# A nanobody against a Sphingomonadales polyketide cyclase/dehydrase

An aromatic ring marks this site on the polyketide cyclase/dehydrase from Sphingomonadales: a phenylalanine on a helix, close to glycine and alanines, with an acidic loop nearby. The binder is a nanobody (VHH). All structures and outcomes described here come from computation, and none from measurement.

Target sequence: MKAETSFTINMAPIRVWSHLADFGAYAFWHPNYRFETDAMTPEQRIPLSYALYKGEYRIKAEATITASEKPDLFSWTVGIGGIAVLEETYRLESLASGTQVRHSIAFDGFFSRIIAVPFRRGLTQTLAIQDGAFVRFLKKEMHRAGGTNLNRHRRRARAARHTQKGANDG

Starting nanobody: EVQLQESGGGLVQAGGSLRLSCAASGSTISNKIMGWYRQAPGKQREVVAVITSSGKTYYVDSVKGRFTISRDNAKNTVYLQMNSLKPEDTAVYYCNVIFRGSSTPDEWGKGTLVTVSS

Predicted starting complex, target first:
Amino acid sequence: MKAETSFTINMAPIRVWSHLADFGAYAFWHPNYRFETDAMTPEQRIPLSYALYKGEYRIKAEATITASEKPDLFSWTVGIGGIAVLEETYRLESLASGTQVRHSIAFDGFFSRIIAVPFRRGLTQTLAIQDGAFVRFLKKEMHRAGGTNLNRHRRRARAARHTQKGANDG
Amino acid sequence: EVQLQESGGGLVQAGGSLRLSCAASGSTISNKIMGWYRQAPGKQREVVAVITSSGKTYYVDSVKGRFTISRDNAKNTVYLQMNSLKPEDTAVYYCNVIFRGSSTPDEWGKGTLVTVSS
């Protein structure tokens, strides 16, 4: 069983990918995941917790990175009790002025009939909530250097940006 | 299992500075995503700052530019430098592995109290 969402953002794929791989930042934007360590290698098992019911309950699990192909692909499986139950995937495609992001979650075909049935109704909505949170986070990161009024403050904003803070770092 | 000891809190006037320390024992924290949290009276514990194993940092907006999280892996210790303190920064401050979050009370230290007077 598979659910998929898609969105675009005016940010280069390498920058979008780097934010996805920064598991520390998930504490500030991701509604569900928190990871114990950064994702360094595909075989690394990473303890995680996942929030249910608006954060009232967190279940413990572990992730295994299945793809880390900068800047195009980032994916991991999630396991509970040593049993892989899902794979989460981000696919990034370059656009003329940004990135198209395809975000999917897939359950193992066998386990999709037994484990995933309670989650089926809300999967796409869950992905959409996560995507909305990520887009807000990315837009905030882009706006940090340029939080000034457009016309009257352009001269001051350019001077401030030469101190090398901003959405255009890369 | 990791044991965490917060220190460095105290009473300071608004505009002042404090440096908090979080000494870890029982396990190394060098490969872990670490965070500072705070809990004001009558409020939920909230994340304030995060540092990754590679040293990248993230902050809640209310402390950006004033607080700096850092780590010394040789001492198995995480720090929070707090500058330009405001009365609204008054809270008990805790460190932890970010993975655990605020919902597992058995895994938290005693914290260190920071009081900022106006």

Numbering runs sequentially along each chain, without an antibody scheme. Every swap is in the binder, and each candidate is built on and compared with the reference, the best design so far.

At the outset, binder Ile33 in CDR1 lies against target Phe23, Gly24 and Glu36 to Asp38, with a main-chain hydrogen bond to Glu36. The binder's CDR2 meets the target's Phe28 helix and Asp38, while CDR3 reaches neighbouring strands.

## 1. V50I and Y59N

When V50I and Y59N are applied in CDR2, contact with the target should weaken greatly. Binder Val50 rests on target Gly24 and Phe28, and binder Tyr59 only grazes that ring. The candidate has no reliable docked structure. Isoleucine may crowd a snug fit, but the swaps cannot be separated.

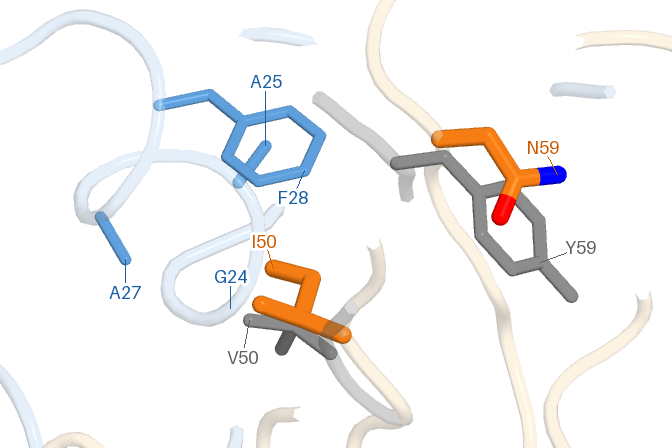
V50I and Y59N near target Gly24, Ala27 and Phe28, with old side chains gray, new ones orange and target residues blue. These views use one predicted model apiece and draw its polar contacts as dashes; the discussion ignores those that don't recur across predictions.

## 2. T52E and Y58I

Carrying T52E and Y58I in CDR2, the binder is predicted to bind far worse than the reference. Binder Thr52 sits against target Asp38, while binder Tyr58 hydrogen-bonds to target Asp22 and covers Gly24, Ala25 and Phe28. The pair puts acid beside acid and removes a ring, and either could explain why no convincing complex emerges.

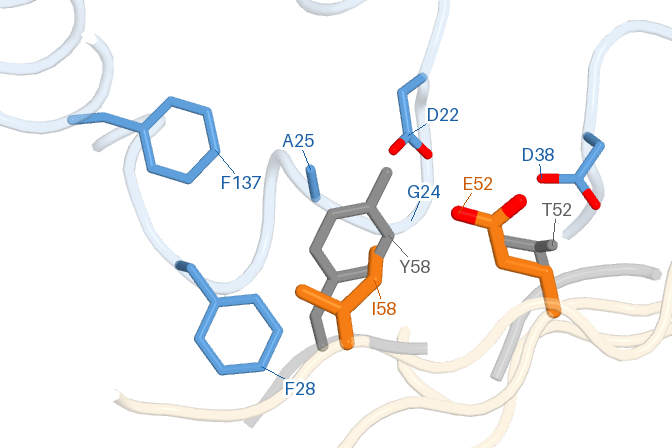
Y58I and T52E with target Asp22, Phe28 and Asp38.

## 3. I98V and R100Y

The modelled grip of the I98V/R100Y variant tightens. In CDR3, Ile98 leans on target Ala27, whereas valine merely brushes target Arg34 and Phe35. Binder Arg100 skims target Arg58, and tyrosine finds no lasting partner. Binder Glu107 also loses its salt bridge to target Lys60. Removing a positive charge near an arginine may help, but the contacts do not explain the gain. Both swaps enter the reference.

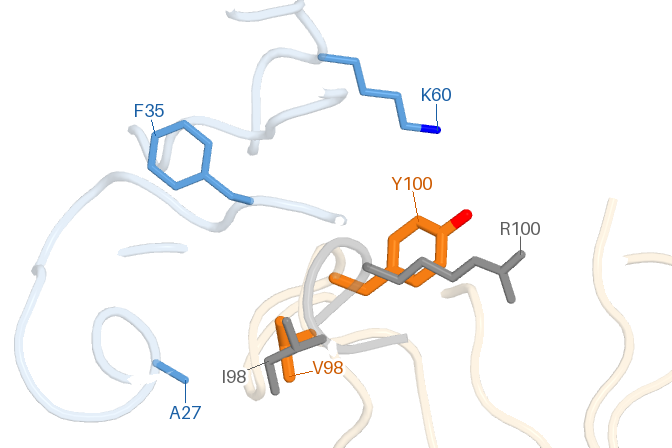
I98V and R100Y with target Ala27, Phe35 and Lys60.

## 4. V50R and S53D

V50R with S53D seems to diminish predicted affinity sharply, leaving the binder's placement uncertain. Arginine brings length and charge to valine's nonpolar seat on target Gly24 and Phe28. Aspartate replaces a serine that hydrogen-bonds to target Asp38, inviting repulsion. Either may be responsible.

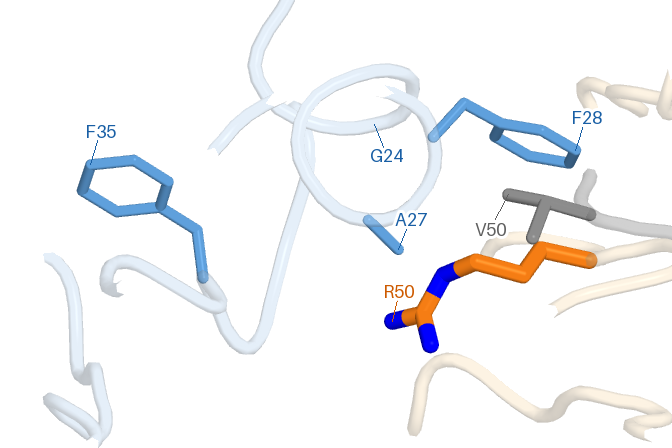
V50R beside target Gly24, Ala27, Phe28 and Phe35.

## 5. K56H and Y58D

When K56H and Y58D are applied, the interface is expected to weaken severely. Binder Lys56 and Tyr58 both engage target Asp22, by salt bridge and hydrogen bond respectively. A mostly neutral histidine and an aspartate probably make poor partners for that carboxylate, and no dependable arrangement is found.

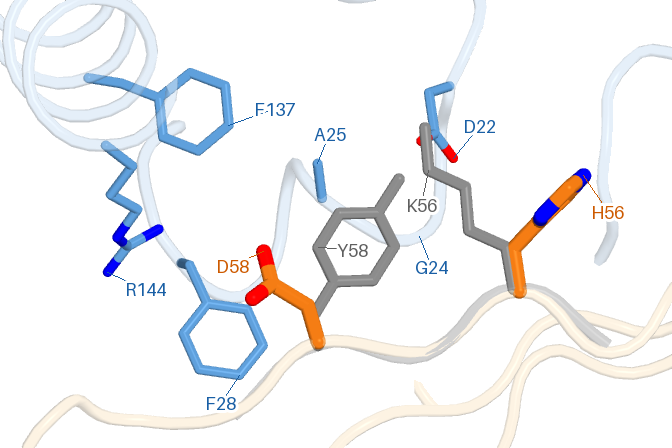
Y58D and K56H laid onto the earlier design's pose, near target Asp22, Phe28 and Arg144.

## 6. Y59W

Carrying Y59W, the binder is computed to bind worse than the reference. Like tyrosine, tryptophan only grazes target Phe28, though it now brushes target Arg144 too. Binder Val60 gains contact with Phe28, but binder Val50 leaves target Gly24, and binder Ser103 loses its hydrogen bond to target Gly55. The larger ring appears to shift the binder without gaining a hold itself.

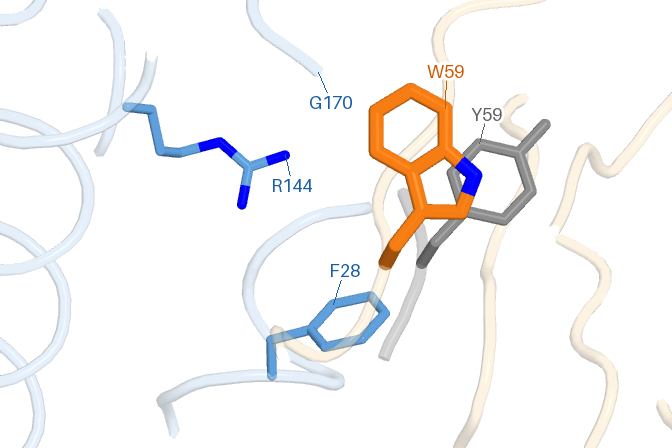
Y59W with target Phe28, Arg144 and Gly170.

## 7. T52E

The predicted grip of the T52E variant loosens drastically, and no credible complex remains. In the reference, binder Thr52 lightly touches target Asp22, Gly24 and Asp38. Glutamate alone is therefore enough to do the damage, probably by placing a longer, negative side chain between aspartates.

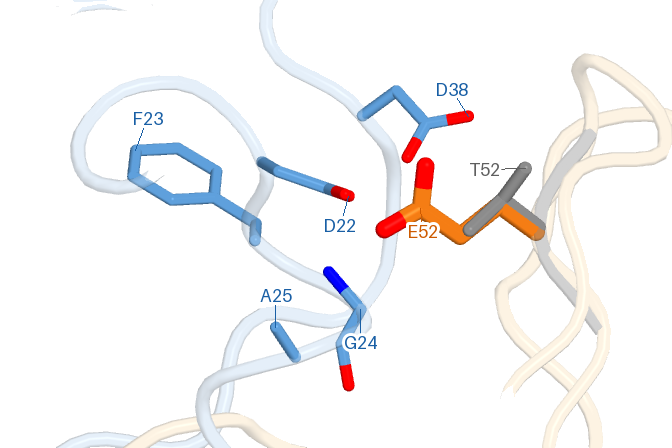
T52E laid onto the earlier design's pose, near target Asp22, Gly24 and Asp38.

## 8. Y58E and Y100E

Y58E with Y100E seems to cut predicted affinity steeply, with no settled docking. Binder Tyr100 has no consistent partner, so suspicion falls on position 58, where glutamate gives up the ring's cover of target Phe28 and faces target Asp22. The pairing leaves this unproven.

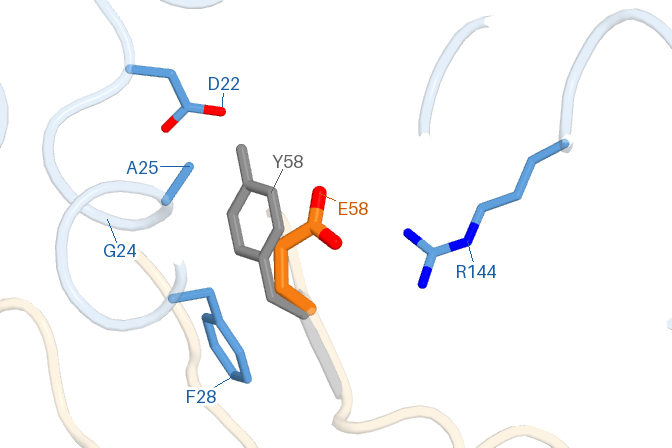
Y58E laid onto the earlier design's pose, near target Asp22, Ala25 and Phe28.

## 9. N31T and G101S

When N31T and G101S are applied, contact should weaken. In CDR1, threonine skims target Glu36 and Thr37 just as asparagine does. In CDR3, serine keeps glycine's faint contact with target Arg58 but not with Arg34. Such small changes do not account for the loss.

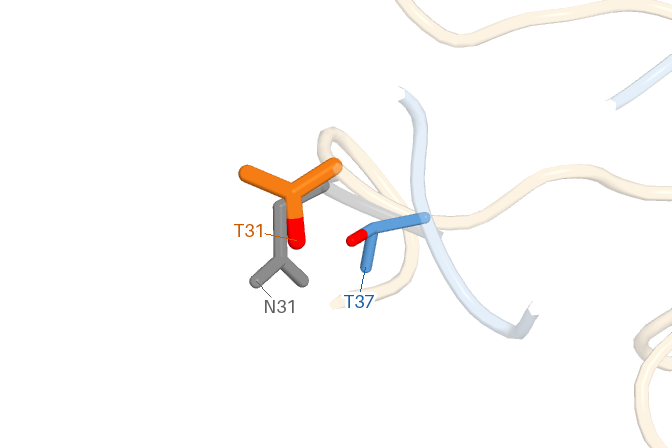
N31T beside target Thr37.

## 10. Y58R

Carrying Y58R, the binder is predicted to bind better than the reference. Arginine retains tyrosine's contact with target Ala25 and Phe28, extends to Phe137, and forms salt bridges with Asp22 and Glu141, despite the nearby positive charge of target Arg144. Its long stem and charged tip seem suited to an aromatic patch edged with acids.

Elsewhere, binder Val47 gains target Ala27 and binder Ser54 hydrogen-bonds to target Asp38, while binder Ile33 and Ser103 lose their links to target Asp38 and Gly55 respectively. Y58R joins the reference.

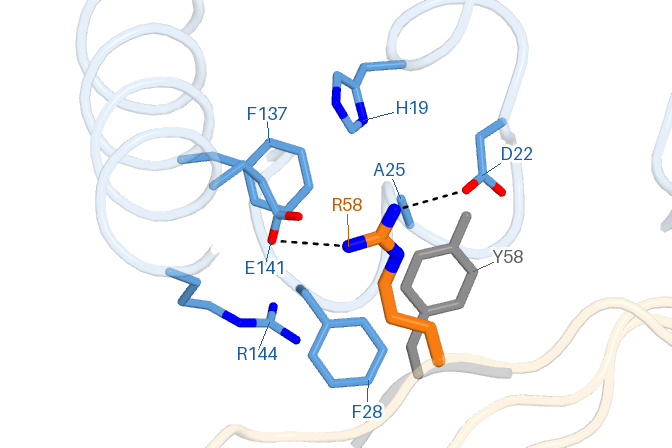
Y58R among target Asp22, Phe28, Phe137, Glu141 and Arg144.

## 11. F99D

The computed grip of the F99D variant loosens greatly, leaving no trustworthy complex. Binder Phe99 in CDR3 lies across target Glu36, Pro47, Leu48, Ser49 and Lys60, with main-chain hydrogen bonds to target Ser49 and Arg58. Aspartate removes the ring and, perhaps more importantly, sets a negative charge beside Glu36.

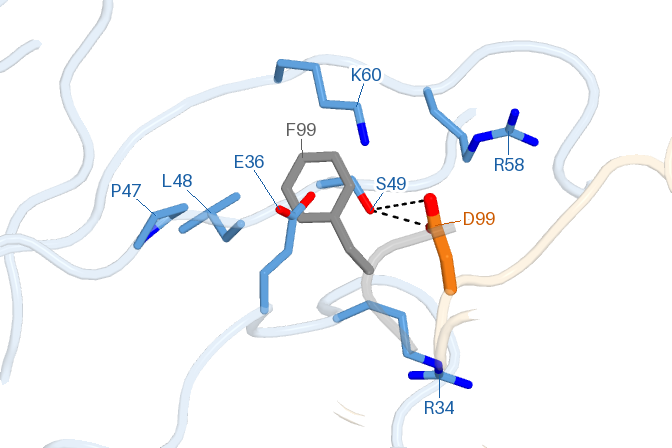
F99D with target Glu36, Leu48, Ser49 and Lys60.

## 12. S103G

S103G seems to leave predicted affinity intact. Binder Ser103 hydrogen-bonds to the backbone of target Lys54 and rests on Gly55, whereas glycine only brushes Gly55 and Glu56. This peripheral bond apparently contributes little. The reference keeps serine.

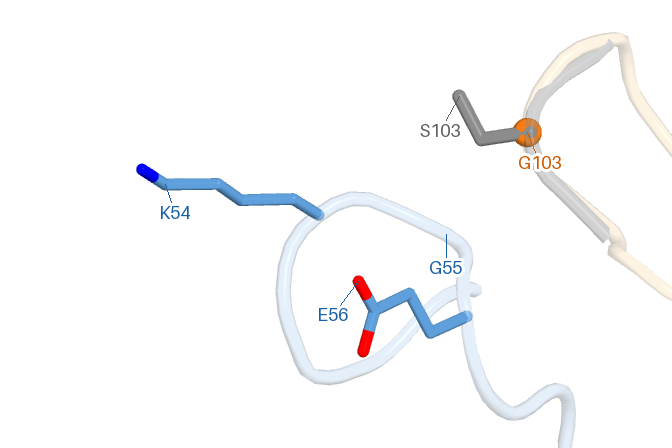
S103G near target Lys54, Gly55 and Glu56.

## 13. S54A and G101A

When S54A and G101A are applied, modelled binding weakens. Alanine 54 lacks serine's hydroxyl and bonds to target Asp38 through the backbone instead. Alanine 101 grazes target Arg58 but no longer Arg34. New contacts from binder Ile33, Ser102 and Ser103 do not compensate. The lost hydroxyl or the lost flexibility of glycine could be the cause.

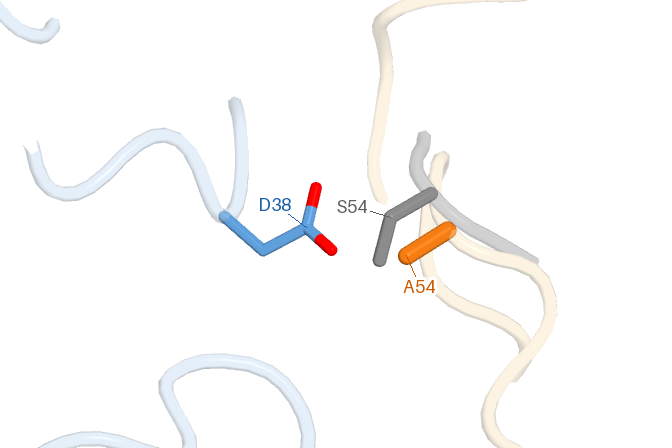
S54A beside target Asp38.

## 14. K56R and S103G

Carrying K56R and S103G, the binder is expected to bind worse than the reference. In CDR2, Lys56 rests against target Asp22 and forms a salt bridge with it. Arginine bridges both Asp22 and Asp38 but loses the close packing. Glycine again gives up the bond to target Lys54. Since S103G alone is neutral, K56R is the likelier cause, despite its added ion pair.

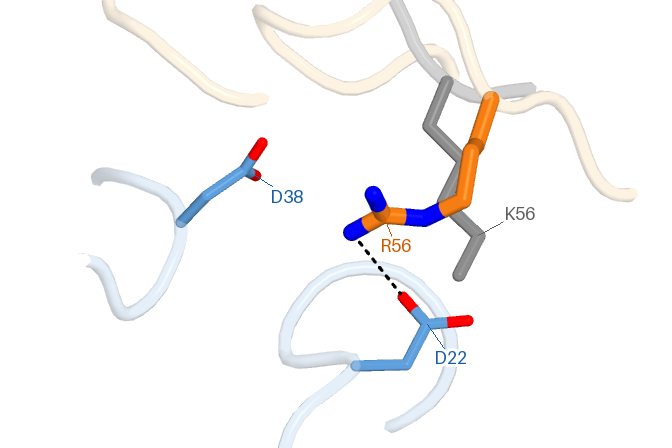
K56R with target Asp22 and Asp38.

## 15. S53H and F99S

The predicted grip of the S53H/F99S variant tightens. Binder Ser53 hydrogen-bonds to target Asp38; histidine does so through the backbone and also rests on target Ala39. At position 99, serine gives up phenylalanine's contacts with target Pro47, Arg58 and Lys60, but keeps Leu48 and the main-chain bond to Ser49, meets Arg34 and hydrogen-bonds to Glu36. Binder Val97 also settles against Glu36.

The ring is thus dispensable here, which suggests that charge is the trouble with F99D. Neither swap can take sole credit, and both enter the reference.

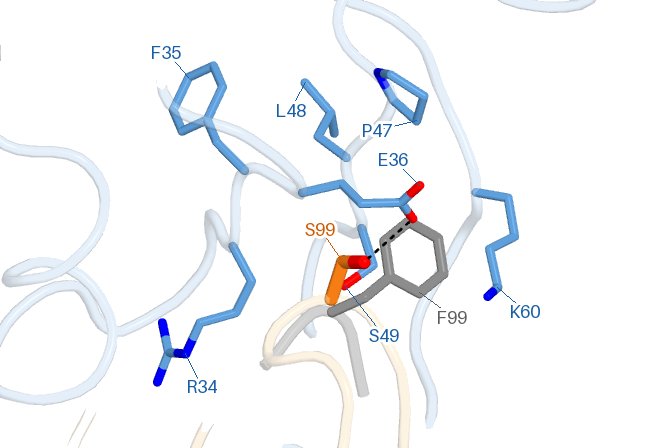
F99S with target Arg34, Glu36, Leu48 and Ser49.

## 16. I33V and V50Y

I33V with V50Y seems to diminish computed affinity heavily, and the docking becomes unreliable. Valine shortens the side chain lying on target Phe23, Gly24, Glu36 and Thr37, while tyrosine adds bulk against Gly24 and Phe28. Crowding would fit every replacement of binder Val50 tried, although none is tested alone.

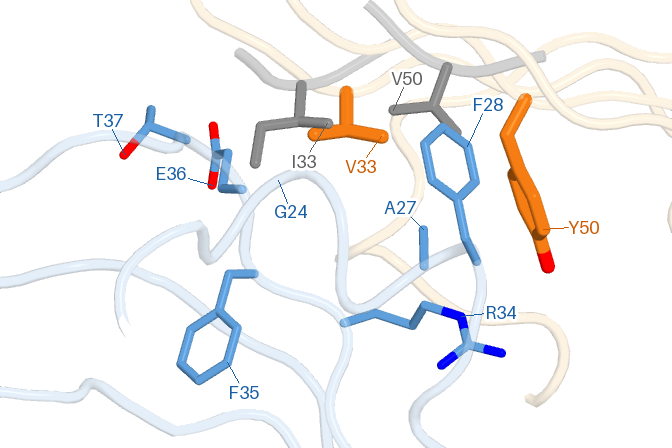
I33V and V50Y with target Gly24, Phe28, Glu36 and Thr37.

## 17. I33A and H53S

When I33A and H53S are applied, contact should weaken greatly. Alanine keeps the main-chain bond to target Glu36 but loses all of isoleucine's packing. Serine still bonds to target Asp38 but leaves Ala39. Binder Val47 and Arg58 lose target Ala27 and Phe137 respectively, while binder Glu107 regains target Lys60. Earlier references tolerate Ser53, so I33A is the stronger suspect.

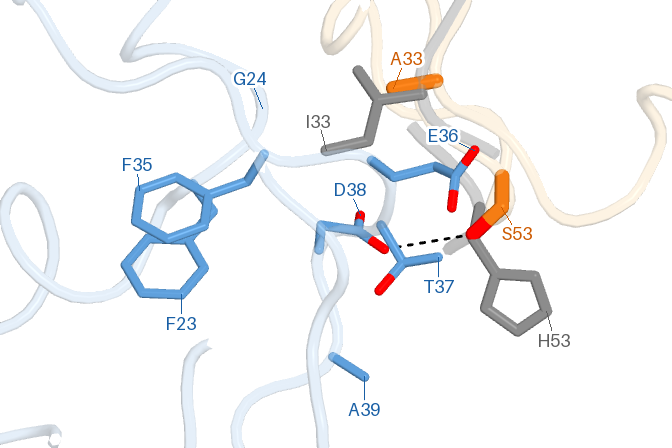
I33A and H53S with target Phe23, Glu36, Asp38 and Ala39.

## 18. R58D and S103E

Carrying R58D and S103E, the binder is predicted to bind far worse than the reference, with no well-defined complex. Binder Arg58 now lies on target Ala25, Phe28 and Phe137 and pairs with Glu141. Aspartate shortens that reach and reverses the charge. Glutamate replaces a serine that skims target Gly55 and Glu56, so repulsion is plausible at both positions.

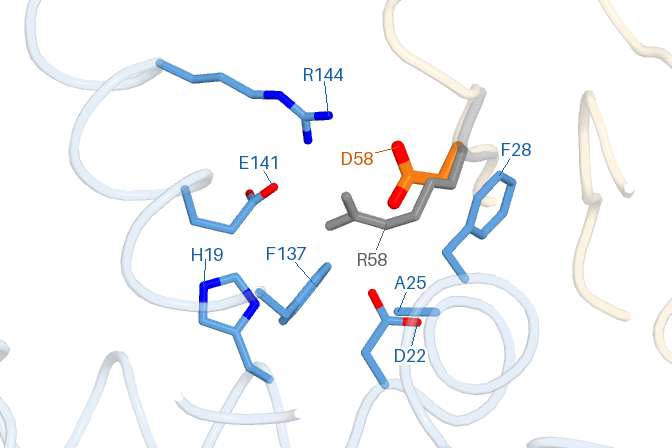
R58D laid onto the earlier design's pose, near target Phe28, Phe137 and Glu141.

## What the target asks of a binder

Candidate 15 is the best design overall, carrying S53H, Y58R, I98V, F99S and R100Y. It is predicted to bind far better than the starting nanobody, through a confidently modelled interface.

Final nanobody: EVQLQESGGGLVQAGGSLRLSCAASGSTISNKIMGWYRQAPGKQREVVAVITHSGKTRYVDSVKGRFTISRDNAKNTVYLQMNSLKPEDTAVYYCNVVSYGSSTPDEWGKGTLVTVSS

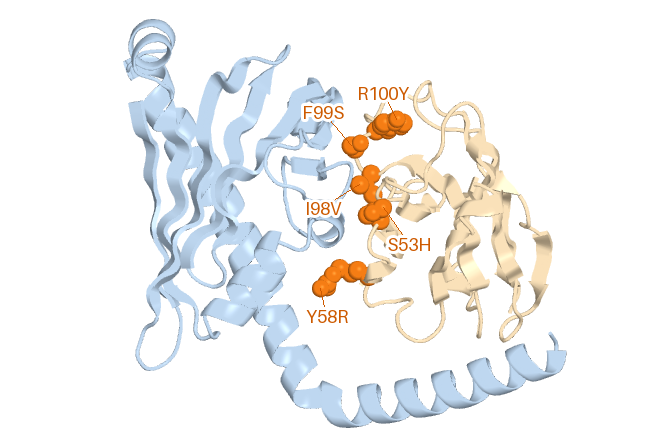
The final complex, with the target pale blue, the binder pale orange and side chains that differ from the start as orange spheres.

The predictions favor a nonpolar centre that fits the target's Gly24–Phe28 surface closely: isoleucine at binder position 33 and valine at 47 and 50. At 58 they favor arginine, long enough to lie along target Phe28 and Phe137 and pair with Glu141.

Around that centre, the target's acids call for hydrogen-bond donors or positive charge. Binder Thr52, His53 and Ser54 gather around target Asp38, and binder Lys32 and Ser99 engage target Glu36. Negative charge finds a place in the framework, where binder Asp61 pairs with target Lys140 and Arg144.

The predictions most clearly disfavor acids at binder positions 52 and 99, and tryptophan at 59. On the weaker evidence of paired swaps, they also argue against acids at 58, added bulk at 50, a shorter side chain at 33, arginine at 56 and replacing Gly101.